Interviewer: The target is an XRE family transcriptional regulator from an unclassified Chryseobacterium: MIKFKLLEARKRRKYTQEYMAAALYMDISNYSRRENGQIKINRKEWQRLAEVLTIPLEQIYESDDEGFLKDQTMDNHTFGNNSSQNISELQKSIEKLVLEMDKLKEEIHHLKSRNRY

The starting nanobody, numbered sequentially along the chain, is: QVQLVESGGGSVQAGGSLRLSCAASGNISSIKAMGWFRQAPGKEREGVAALDKIVDRTYYADSVKGRFTVSLDNAKNTVYLQMNSLKPEDTALYYCAAALLPPQDLEKILANIDYWGQGTQVTVSA

Predicted structure:
Amino acid sequence: MIKFKLLEARKRRKYTQEYMAAALYMDISNYSRRENGQIKINRKEWQRLAEVLTIPLEQIYESDDEGFLKDQTMDNHTFGNNSSQNISELQKSIEKLVLEMDKLKEEIHHLKSRNRY
Amino acid sequence: QVQLVESGGGSVQAGGSLRLSCAASGNISSIKAMGWFRQAPGKEREGVAALDKIVDRTYYADSVKGRFTVSLDNAKNTVYLQMNSLKPEDTALYYCAAALLPPQDLEKILANIDYWGQGTQVTVSA
Repeated sequence: MIKFKLLEARKRRKYTQEYMAAALYMDISNYSRRENGQIKINRKEWQRLAEVLTIPLEQIYESDDEGFLKDQTMDNHTFGNNSSQNISELQKSIEKLVLEMDKLKEEIHHLKSRNRY
Repeated sequence: QVQLVESGGGSVQAGGSLRLSCAASGNISSIKAMGWFRQAPGKEREGVAALDKIVDRTYYADSVKGRFTVSLDNAKNTVYLQMNSLKPEDTALYYCAAALLPPQDLEKILANIDYWGQGTQVTVSA
């Protein structure tokens, strides 16, 4: 399952996958597979990603267990097609909302920094 | 709040060398990149060199590659610019700069500077 929180956090920072890969001491294809959910992200890697992105780990962490919902043949195939379209639209909406929330958080942080000094 | 204090500027003849220093103090743990900019009279400020503290990468303007070296002393929180083979066109006011977000290249560092030093003058005579 694609790590959408990680992908969105990376995009908000305008970092390339190459930069993230360099920060984890791996090549770009190995990073890309992690971001796309094809390779598992271990605990040390999650911690490093949060550090590089300068955000709390809980804001990017996603379990791999969501992957078990795709294309299990014991269910009828209509499940996957309709769910895939709705999930894509929802993911776009979440992406947009996350970007807006991050703008607001940065604004609040800047305001708090002024008041403290 | 981060304070940046430059030193090491001065006058030198063409072909000479200078070493600029920039000591960072205050909330330095938040700094992800440091670098040097310069502004010659009548020209726009331009990036000279930068160091990404996250991935340990350095970046240089084409005009200074092979002549200038940026380095960092983590124990002193001080970035240096070693300038060799100086030319009259290197004459400028040199600024230390710091960024709270990791850079990806020199151009992106330029767009995202959070703190500036006061500048130190470098003058290179023919």

Designer: Every structure and binding outcome here is a prediction from modeled complexes, not a measurement.

Interviewer: What does L101I+P103V do in the binder's CDR3?

Designer: Computed binding stays about level, so the starting design remains the template, the running best. Isoleucine only grazes target R13 and Y15, as leucine does, and valine gives up proline's faint touch on target Y19.

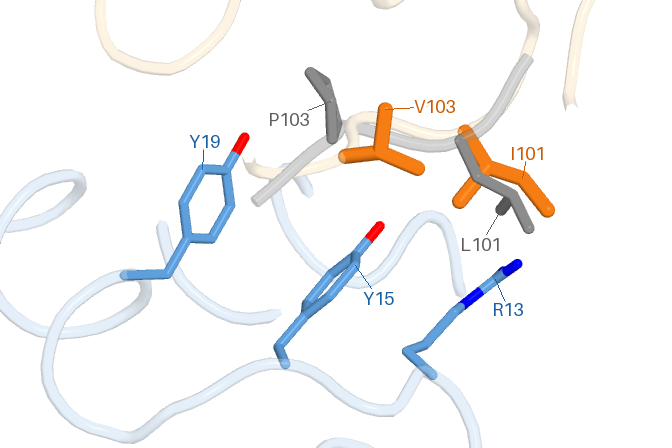
L101I+P103V near target R13, Y15 and Y19, with old side chains gray, new ones orange and target residues blue. In every panel, a dashed line is a polar contact in that particular model; the discussion ignores those that don't recur across predictions.

Interviewer: And P103G+Q104P, in the same loop?

Designer: It comes out far ahead in the prediction and becomes the template. G103 hydrogen-bonds through its backbone to target Y19. Binder Q104 lay against target Y15 and bonded to the K14 backbone; proline gives up that bond but rests on both Y15 and Y19.

The pose shifts, too. Binder K32 gains a hydrogen bond to the target's E51 backbone and binder L101 reaches target T54, while binder P102 loses its packing on the tyrosines. Flexible glycine beside rigid proline may shape the loop to these aromatic rings, but neither swap can be credited alone.

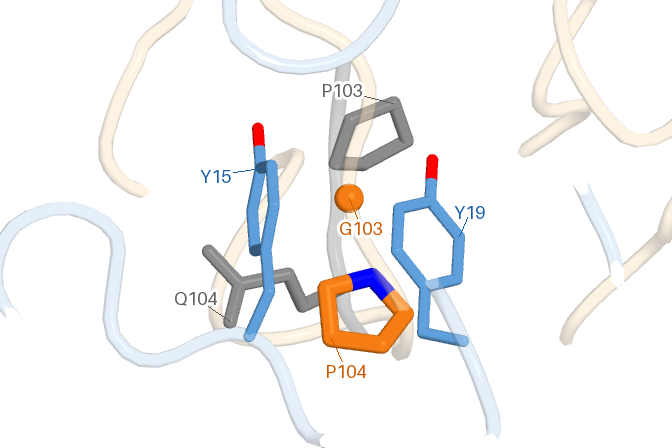
P103G+Q104P beside target Y15 and Y19, with the old binder laid onto the new pose.

Interviewer: How does L101P+A111I, also in CDR3, compare?

Designer: It scores about even, and the template stays. Proline covers target R13 and T54 as leucine does, and binder position 111 has no lasting contact either way. Binder P102 gains packing on target Y19 and V52, while binder K32 trades its bond to target E51 for simple packing, so the changes may cancel.

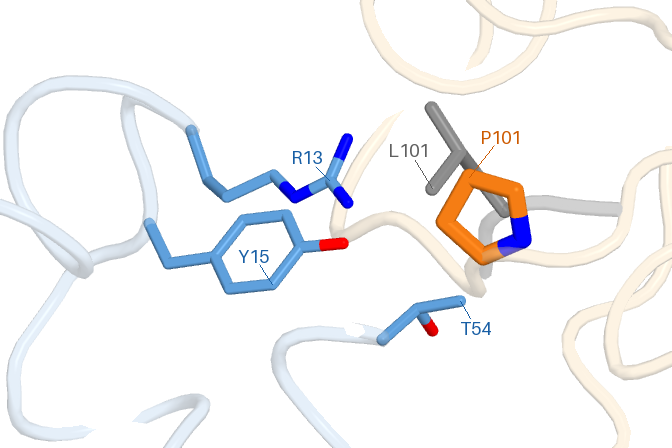
L101P with target R13, Y15 and T54.

Interviewer: What about Y59R in CDR2 with I113D in CDR3?

Designer: Y59R+I113D falls far behind in the prediction and is dropped. Binder Y59 only brushes target Y19, and neither new side chain keeps a contact. Yet the pose moves, breaking the hydrogen bonds from binder K32 to target E51 and T54, and from binder G103 to target Y19. The new charges may disturb the loops' support, though I can't separate their effects.

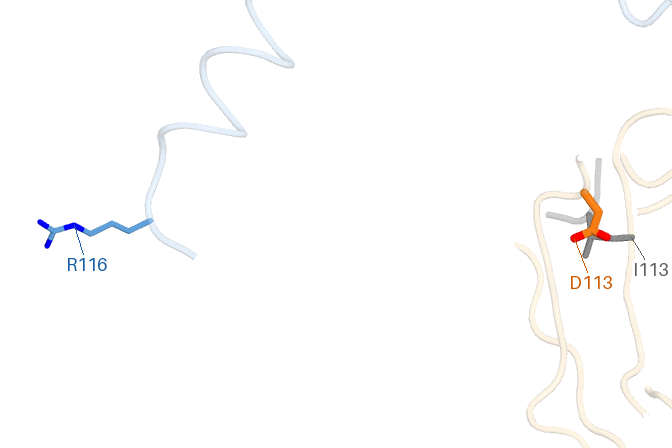
I113D with target R116.

Interviewer: And Y59W alone?

Designer: Computed binding drops sharply, so tyrosine stays. Tryptophan loses the light touch on target Y19, and the bonds from binder K32 to target E51 and binder G103 to target Y19 disappear. So slight a direct contact hardly explains this; Y59 may help position its neighbors.

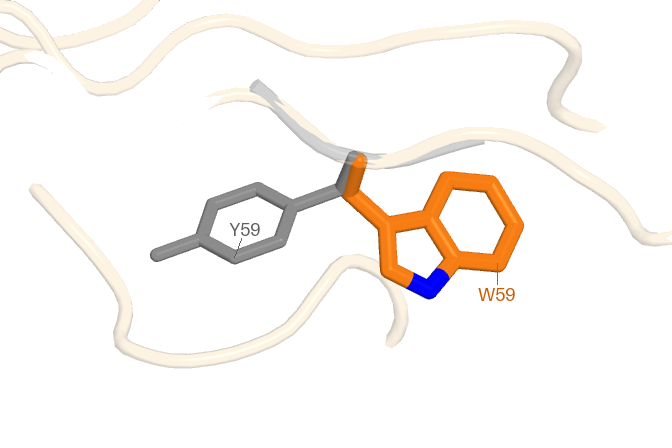
Y59W, with the old binder laid onto the new pose and no target residue close enough to draw.

Interviewer: What happens with R57Y in CDR2?

Designer: That variant scores far below the template and is set aside. Arginine forms a salt bridge with target E18, whereas uncharged tyrosine leans on target A22. Binder P102 gains packing on target Y19, but binder K32 loses its bonds to target E51 and T54, and binder I54 leaves target V52. The charge pair probably helps anchor the wider interface.

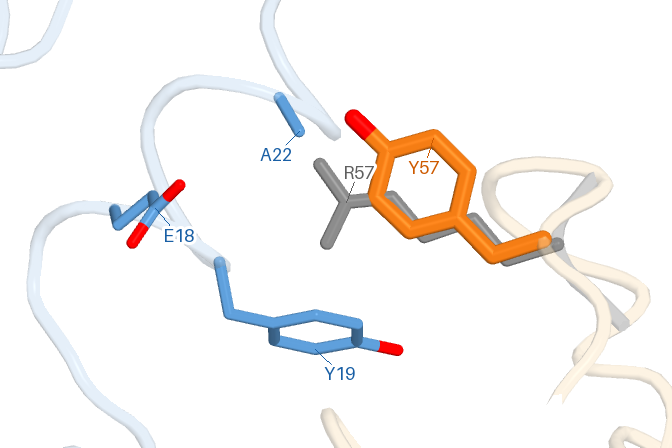
R57Y with target E18, Y19 and A22.

Interviewer: How does K108Q in CDR3 fare?

Designer: Computed binding goes up, making this the template. Lysine lay against target K14, a like charge. Glutamine instead hydrogen-bonds to the target's R13 backbone and rests on Y15. A neutral amide plausibly suits this positive patch, offering a bond without the repulsion.

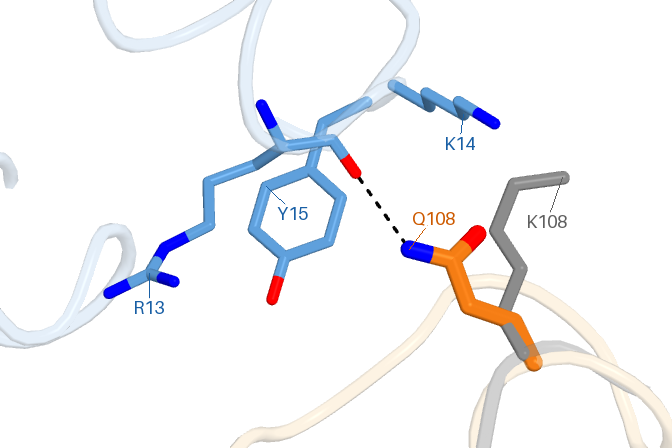
K108Q with target R13, K14 and Y15.

Interviewer: And V55T in CDR2?

Designer: It comes out ahead in the prediction and is carried forward. Threonine has much the same shape as valine and sits on the same target helix, against Y19, A22 and A23. Binder I54 now reaches target A23 as well. That snugger fit may help, but the contacts show no specific role for the new hydroxyl.

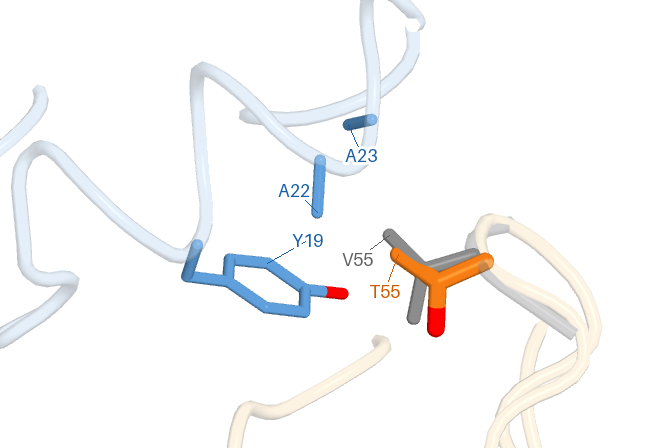
V55T with target Y19, A22 and A23.

Interviewer: What comes of I54N+Q108W, spanning CDR2 and CDR3?

Designer: It scores far below the template, which stands. The variant has no reliable modeled placement, so I can only describe what it replaces. Binder I54 nestles against target A23, E51 and V52, with a backbone bond to R48, and polar asparagine may suit that largely nonpolar spot poorly. Tryptophan also removes the binder's Q108 amide beside target R13. Either swap could be responsible.

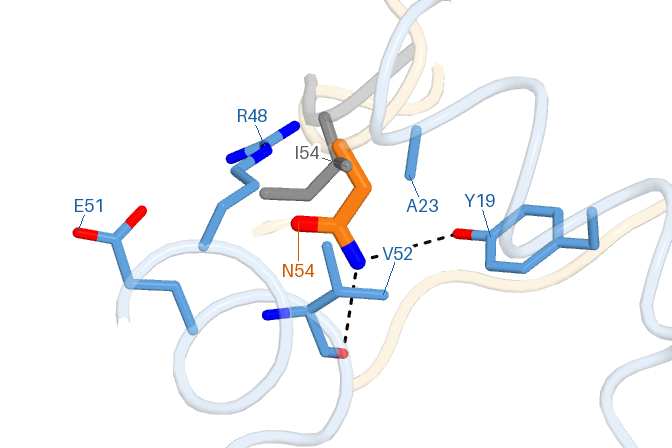
I54N with target Y19, A23, R48, E51 and V52.

Interviewer: What does K32Y do in CDR1?

Designer: Computed binding goes down steeply, and lysine stays. In the template it hydrogen-bonds to the target's E51 backbone and to T54, at the end of a helix. The variant's pose is uncertain, but a stiff ring probably cannot stand in for a flexible chain tipped with a charged donor.

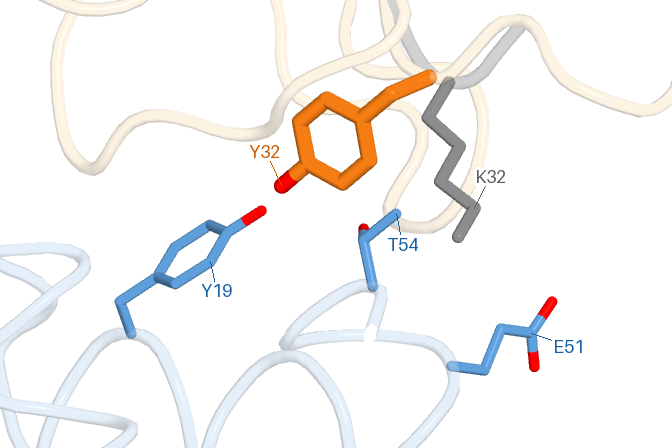
K32Y laid onto the earlier design's pose, with target Y19, E51 and T54.

Interviewer: And L101I+P102N in CDR3?

Designer: The pair lands far behind in the prediction, with no dependable pose, and is discarded. In the template, binder L101 lies on target R13 and T54, and binder P102 makes a backbone bond to target Y15. Earlier variants tolerated isoleucine or proline at 101, so I suspect the loss of P102's rigidity, though that isn't isolated.

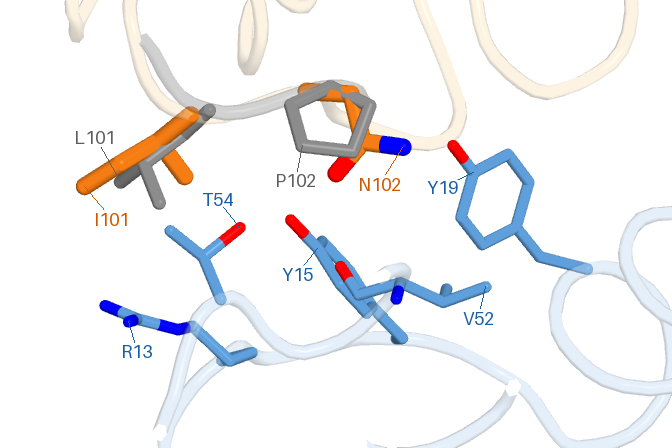
L101I+P102N laid onto the earlier design's pose, with target R13, Y15, Y19, V52 and T54.

Interviewer: How about L101R+P102L?

Designer: This also scores far below the template and is not kept. Its placement is unresolved. Arginine would put a positive charge near target R13, and leucine again removes the ring that constrains the binder's backbone at 102. Both are plausible costs.

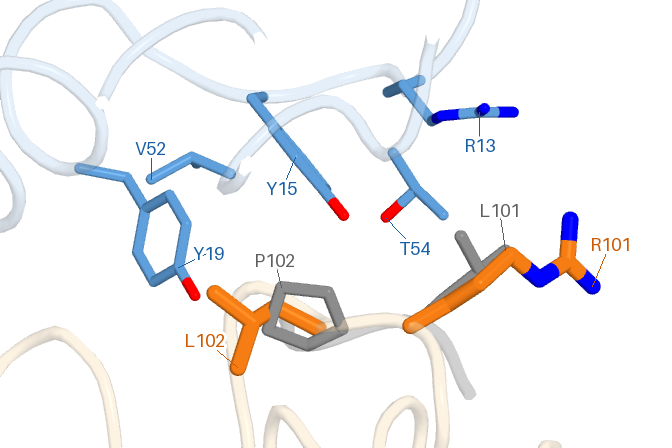
L101R+P102L with target R13, Y15, Y19, V52 and T54.

Interviewer: What about the binder's D52V in CDR2?

Designer: Computed binding falls a long way, so aspartate remains. It both touches and hydrogen-bonds to target Y19. Valine has no side-chain acceptor for a tyrosine hydroxyl, which may explain why no convincing complex emerges.

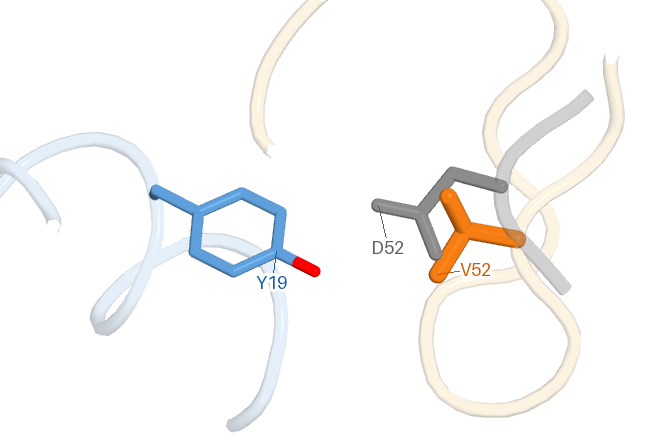
D52V with target Y19.

Interviewer: And E107D in CDR3?

Designer: The prediction is essentially unchanged, as is the template. Neither acid holds a contact with the target, so shortening the side chain while keeping its charge seems to matter little.

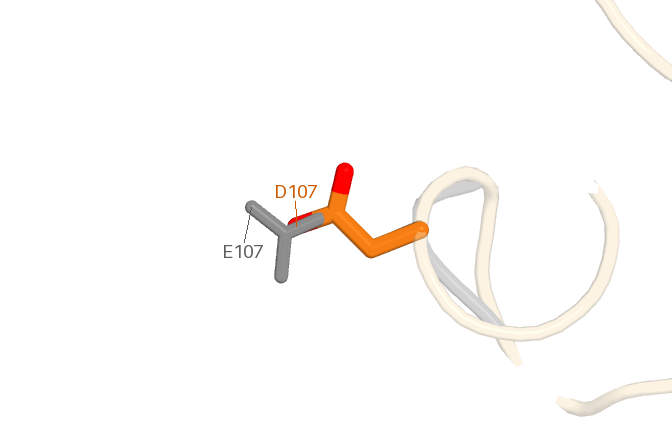
E107D, with no target residue close enough to draw.

Interviewer: How does L101E+Q108V, in that loop, turn out?

Designer: It comes out far behind in the prediction and is left aside. Glutamate keeps leucine's packing on target R13 and T54 and adds a salt bridge to R13. But valine loses glutamine's bond to the R13 backbone and only skims target Y15, while binder K32 loses its bond to target T54. Whichever swap is responsible, the new charge pair does not offset the losses.

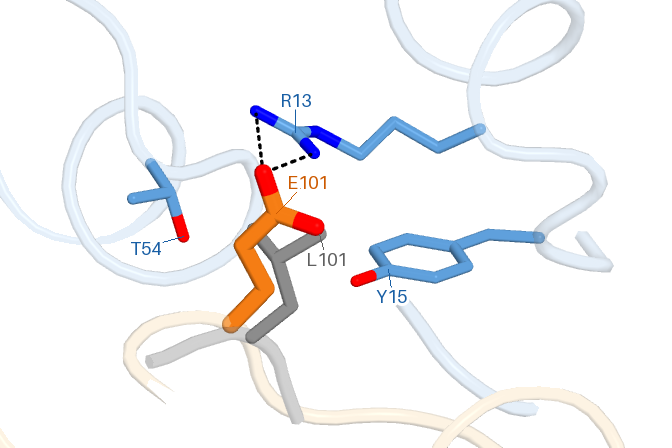
L101E with target R13, Y15 and T54.

Interviewer: Which design is best overall?

Designer: The one carrying V55T+P103G+Q104P+K108Q. Its predicted binding is far above the start's, and its interface is modeled with confidence: QVQLVESGGGSVQAGGSLRLSCAASGNISSIKAMGWFRQAPGKEREGVAALDKITDRTYYADSVKGRFTVSLDNAKNTVYLQMNSLKPEDTALYYCAAALLPGPDLEQILANIDYWGQGTQVTVSA

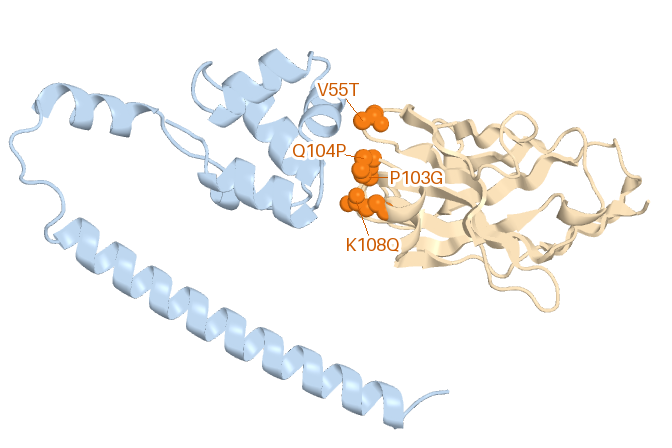
The whole final complex, target pale blue and binder pale orange, with side chains that differ from the start as orange spheres.

Interviewer: What does this target want from a binder?

Designer: The predictions favor a close fit around target Y15 and Y19, supplied by the binder's P102, G103 and P104, with a hydrogen-bond acceptor at binder D52. Around that, they favor positive R57 opposite target E18, a long donor at K32 for target E51 and T54, and neutral Q108 beside target R13 and K14. Compact T55 suits the target's alanines, I54 probably needs to stay nonpolar, and binder 101 appears to accept several nonpolar side chains.

They argue against aromatic replacements at binder 32 or 57, valine at 52 and, less certainly, losing proline 102. Binder Y59 is best left alone despite its faint contact, and a new salt bridge is no assurance of better predicted binding when existing hydrogen bonds are lost.